The target is a DUF6916 domain-containing protein from the Rhizobium/Agrobacterium group.

Target sequence: MIGLILDAAKFTPYIGDDFTLTAQETVINAVLAKVVEYPASTAPGAARTAFSLFLCVQHNAFPDIQSGDYAIEHRSLDKIGLAYIERILSPQPDVIRLEVAFN

Starting nanobody, numbered sequentially: QVQLQESGGGLVQPGGSLRLSCAASGFTFDDPAMYWVRQAPEKGLEWVSVIILFVGDTYYADSVKGRFTVSRDNAKNTLYLQMNSLKPEDAAQYYCAKKEKGAPIGGALVRGQGTQVTVSS

All structures and binding outcomes here are computed, not measured.

Problem: Binder P32 in CDR1 touches target V31, while V55 in CDR2 touches target V95 and makes a backbone hydrogen bond to Q92. What happens to binding when the binder carries P32->Y + V55->T?

Solution: Predicted binding deteriorates, and the start remains the running best. Neither new residue can be placed reliably, so contacts cannot show which is responsible.

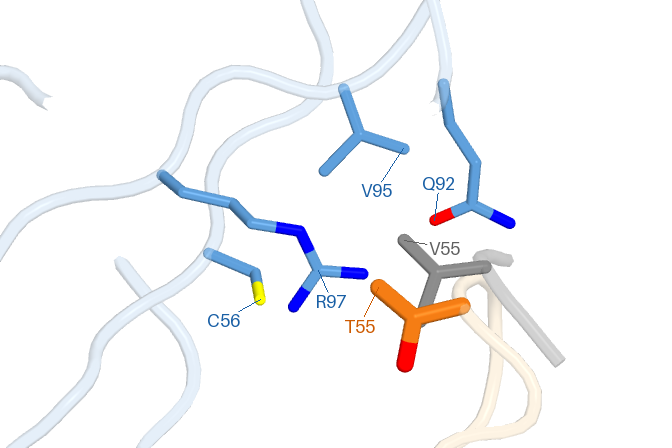
V55->T near target C56, Q92, V95 and R97, with the old side chain gray, the new one orange and target residues blue. In every panel, a dashed line is a polar contact in that particular model; the description keeps to bonds found in a majority of the models.

Problem: In CDR3, binder E100 has no steady partner, and K101 forms a salt bridge with target D18. What would you expect from E100->K + K101->S?

Solution: Expect roughly unchanged binding; neither mutation is kept. K100 finds no steady partner either, and S101 only grazes target D17 and R75, suggesting that the salt bridge is dispensable.

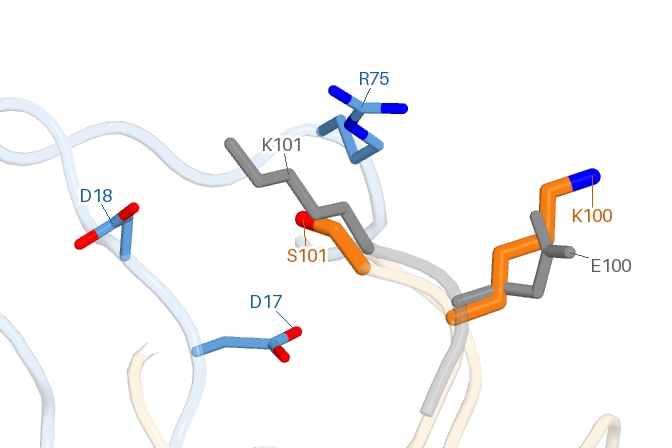
E100->K + K101->S with target D17, D18 and R75.

Problem: Binder Y35 in CDR1 hydrogen-bonds to the backbone of target I15. I105 in CDR3 rests against target P13, their backbones hydrogen-bonded. Does Y35->F + I105->V favour or disfavour binding?

Solution: It disfavours predicted binding and is dropped. The pose is uncertain, but phenylalanine lacks tyrosine's hydroxyl and valine offers less packing surface than isoleucine, so either could contribute.

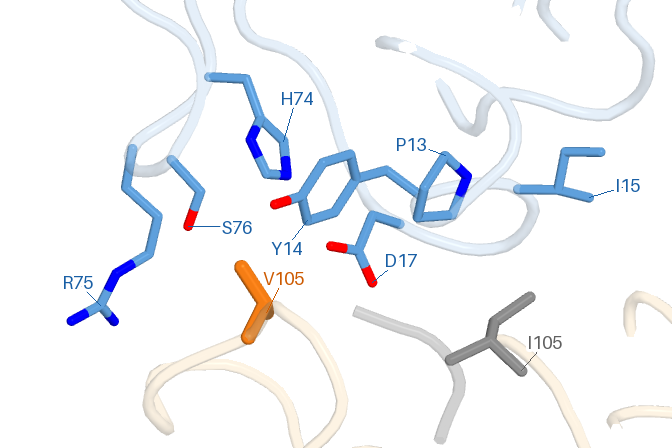
I105->V laid onto the earlier design's pose, with target residues including P13, Y14 and I15.

Problem: Binder P104 in CDR3 lies against target Y14. Does P104->A weaken or strengthen the grip?

Solution: Neither: the modelled grip is essentially unchanged, and proline stays. Alanine's placement is uncertain, but the proline ring may not be essential.

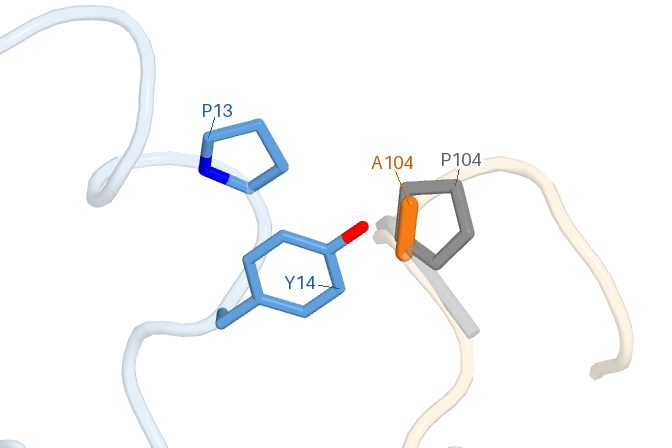
P104->A with target P13 and Y14.

Problem: Binder V55 meets target V95 and hydrogen-bonds through its backbone to Q92. Would V55->S tighten or loosen the grip?

Solution: It tightens the predicted grip greatly, making this design the running best. S55 keeps both contacts. Nearby, binder F54 gains target V95, D57 gains target A33, and Y59 trades target A33 for I15. A small, unbranched side chain may let CDR2 settle more snugly.

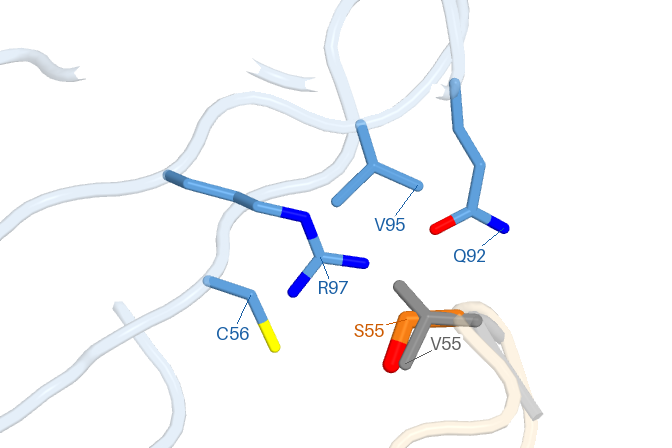
V55->S with target C56, Q92, V95 and R97.

Problem: Binder A33 in CDR1 sits against target G16, and I105 holds target P13 through packing and a backbone hydrogen bond. What happens when the running best carries A33->N + I105->W?

Solution: Predicted binding deteriorates sharply, and both mutations are dropped. No reliable pose emerges. Both side chains grow, so crowding is plausible at either site.

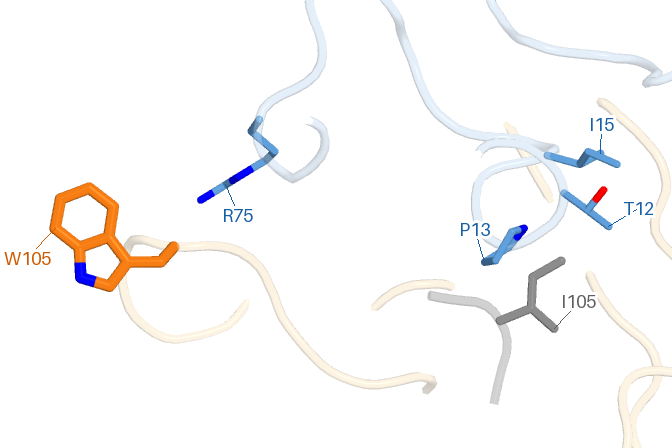
I105->W laid onto the earlier design's pose, with target T12, P13, I15 and R75.

Problem: Binder K99 in CDR3 forms a salt bridge with target D17. What would you expect from K99->Y?

Solution: Expect much weaker binding, so lysine stays. Tyrosine cannot be placed with confidence; losing the charge pair and adding a bulky ring are both possible causes.

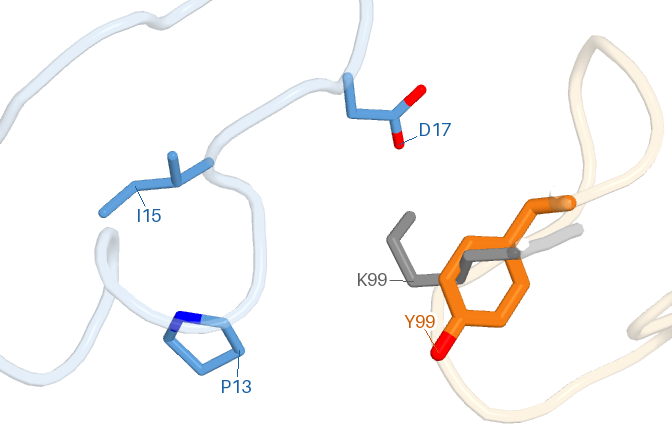
K99->Y with target P13, I15 and D17.

Problem: Binder P32 touches target V31. Does P32->Y alone favour or disfavour binding?

Solution: It strongly disfavours predicted binding and is discarded. The new contacts are unresolved, but compact, rigid proline may shape CDR1 to fit against the target's valine.

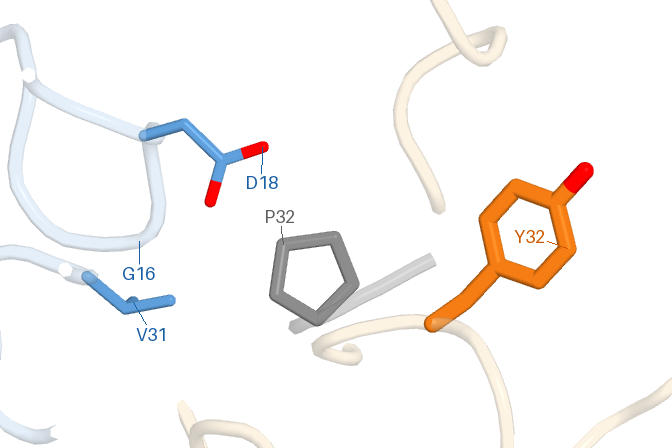
P32->Y laid onto the earlier design's pose, with target G16, D18 and V31.

Problem: At that same contact with target V31, does the binder mutation P32->R weaken or strengthen the grip?

Solution: It weakens the modelled grip greatly, and proline stays. Again the pose is uncertain. A flexible, charged residue fares as poorly as an aromatic one, suggesting a need for proline's size or backbone constraint.

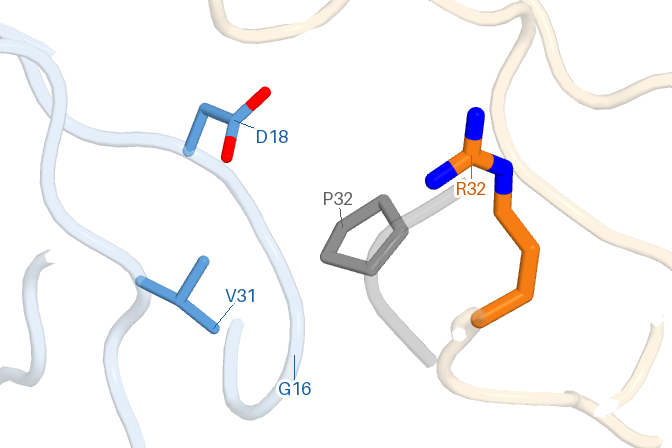
P32->R with target G16, D18 and V31.

Problem: Binder P104 leans on target Y14. Would P104->Y tighten or loosen the grip?

Solution: It loosens the predicted grip and is dropped. Y104 makes no lasting contact, and backbone hydrogen bonds vanish from binder G102 to target D17 and from binder I105 to target P13. Since alanine is tolerated, tyrosine's bulk probably displaces the loop.

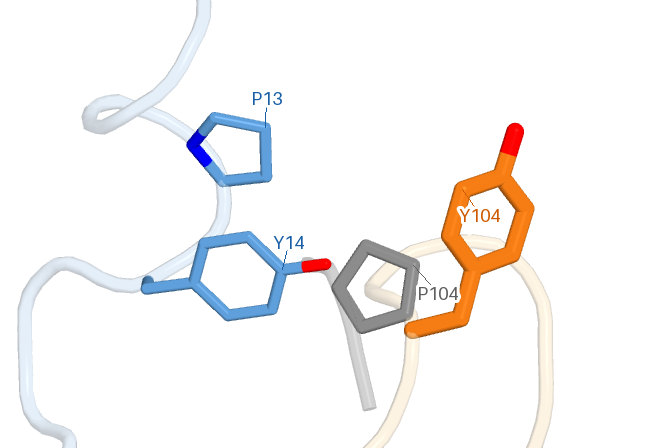
P104->Y with target P13 and Y14.

Problem: Binder K101 pairs with target D18, while L109, also in CDR3, has no steady target contact. What happens when the binder carries K101->Y + L109->G?

Solution: Predicted binding improves, and both mutations join S55 in the running best. Y101 lies against target D17, D18, H74 and R75 and hydrogen-bonds to the D18 backbone, while G109 has no steady partner. The ring's broad contact may outweigh the lost salt bridge, though the two mutations' contributions cannot be separated.

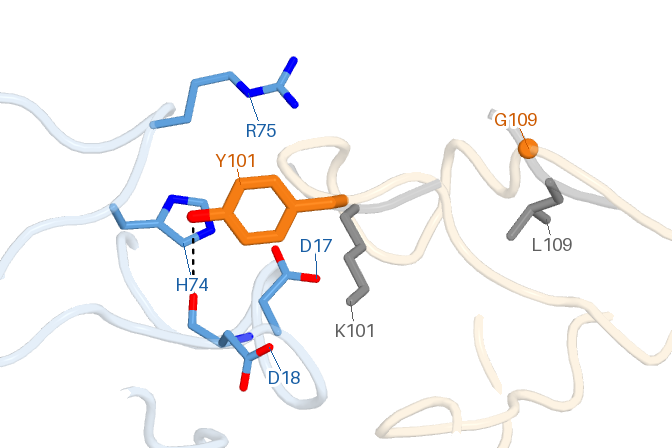
K101->Y + L109->G with target D17, D18, H74 and R75.

Problem: Binder P32 touches target V31, and Y101 covers target D17, D18, H74 and R75. What would you expect from P32->Y + Y101->R?

Solution: Expect much weaker binding; neither mutation is kept. No dependable pose emerges. P32->Y is damaging alone and could explain the loss, leaving arginine's effect unknown.

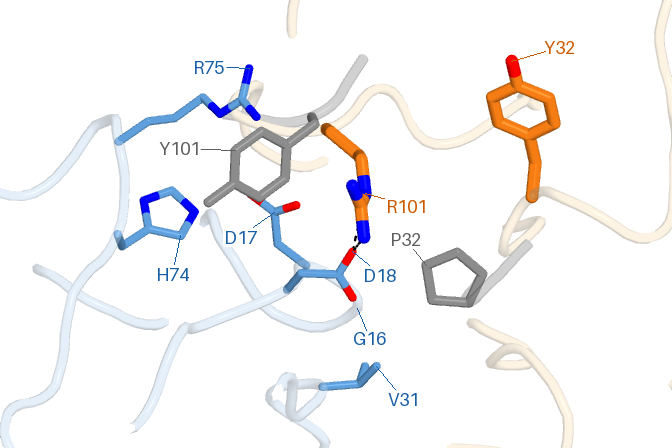
P32->Y + Y101->R with target G16, D17, D18, V31, H74 and R75.

Problem: Binder S55 contacts target Q92 and V95. Does the reversion S55->V favour or disfavour binding?

Solution: It strongly disfavours computed binding, so serine stays. Valine keeps both contacts and adds target C56, but binder Y35 and V50 lose target I15, and Y59 loses target K34. The branched side chain seems to gain locally while unseating the wider interface.

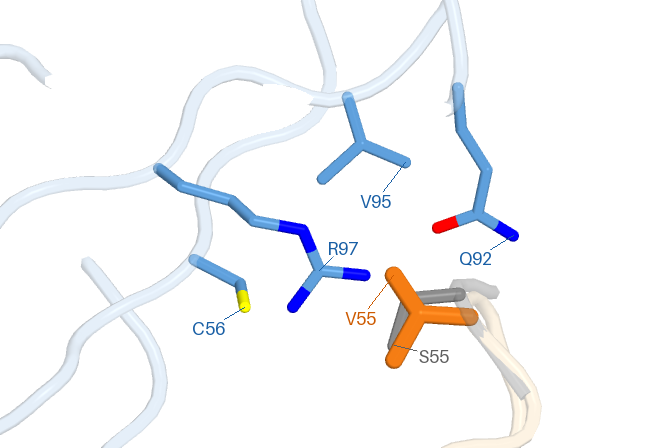
S55->V with target C56, Q92, V95 and R97.

Problem: Binder A33 touches target G16, and Y59 in CDR2 touches target I15 and K34. Does A33->K + Y59->F weaken or strengthen the grip?

Solution: It weakens the predicted grip greatly and is discarded. Both positions keep their partners. K33 adds target V31 and a salt bridge to D18, F59 adds target T12, and S55 gains target C56, while binder P32 loses V31. These contacts do not readily explain the drop, although lysine may push the proline aside.

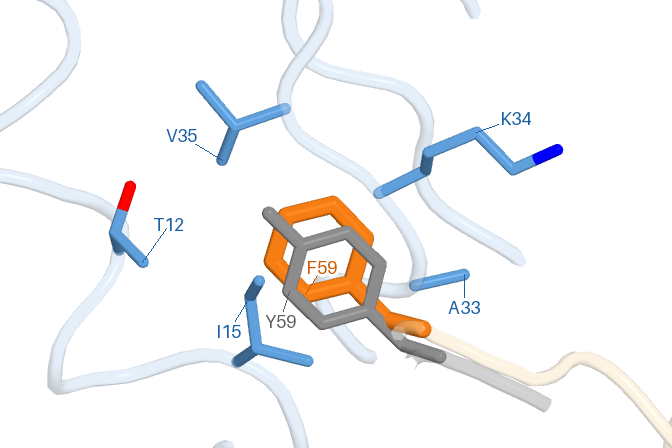
Y59->F with target T12, I15, A33, K34 and V35.

Problem: Binder D57 in CDR2 touches target A33 and forms a salt bridge with R97. Would D57->E tighten or loosen the grip?

Solution: It loosens the modelled grip, so aspartate stays. Glutamate keeps the salt bridge but loses target A33, suggesting that length matters here even when charge is preserved.

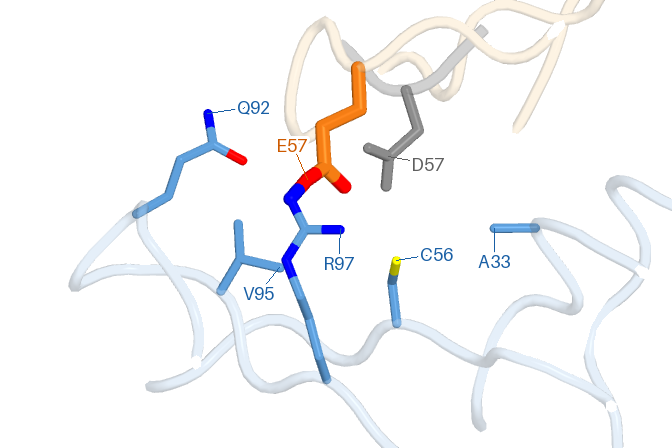
D57->E with target A33, C56, Q92, V95 and R97.

Problem: Binder Y35 hydrogen-bonds to the backbone of target I15. What happens when the binder carries Y35->L?

Solution: Predicted binding deteriorates, and tyrosine stays. Leucine makes no steady contact, and binder Y101 loses its hydrogen bond to target D18. The Y35 hydroxyl probably helps anchor the binder, which also fits the earlier design containing Y35->F.

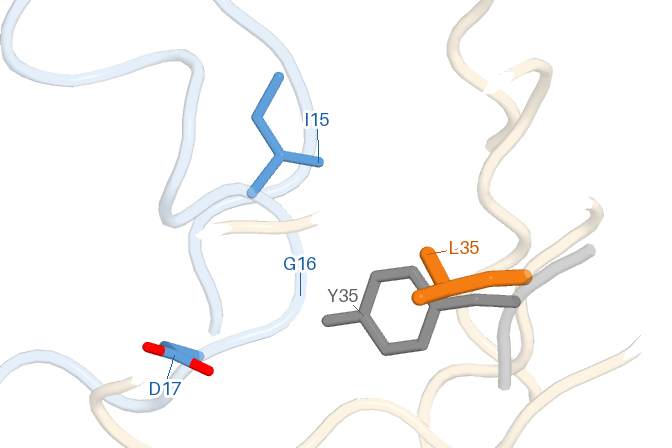
Y35->L with target I15, G16 and D17.

The best design overall carries V55->S + K101->Y + L109->G. It is predicted to bind far better than the start, with moderate confidence in its interface.

Final sequence: QVQLQESGGGLVQPGGSLRLSCAASGFTFDDPAMYWVRQAPEKGLEWVSVIILFSGDTYYADSVKGRFTVSRDNAKNTLYLQMNSLKPEDAAQYYCAKKEYGAPIGGAGVRGQGTQVTVSS

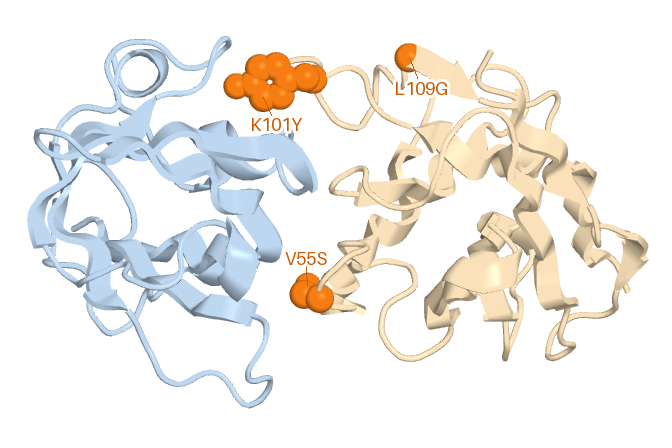
The final complex, with the target pale blue, the binder pale orange and side chains that differ from the start as orange spheres.

Against this target, the predictions favour a CDR1 with compact P32 and A33 against target V31 and G16, and Y35 hydrogen-bonding to the backbone of target I15. In CDR2 they favour a small serine at 55, the clearest single gain, and a short acid at 57 facing target R97. Around these, hydrophobic I52 and F54 cover target V31 and its neighbours, while V50 and Y59 meet target I15.

In CDR3 they favour positively charged K99 opposite target D17, and aromatic Y101 across target D17, D18, H74 and R75, tested only alongside G109. A small residue at 104 appears to preserve the backbone hydrogen bonds of binder G102 and I105.

The predictions argue against bulk at binder positions 32 and 104, valine at 55, a longer acid at 57, leucine at 35 and tyrosine at 99. They also caution against prizing extra contacts that disturb existing ones.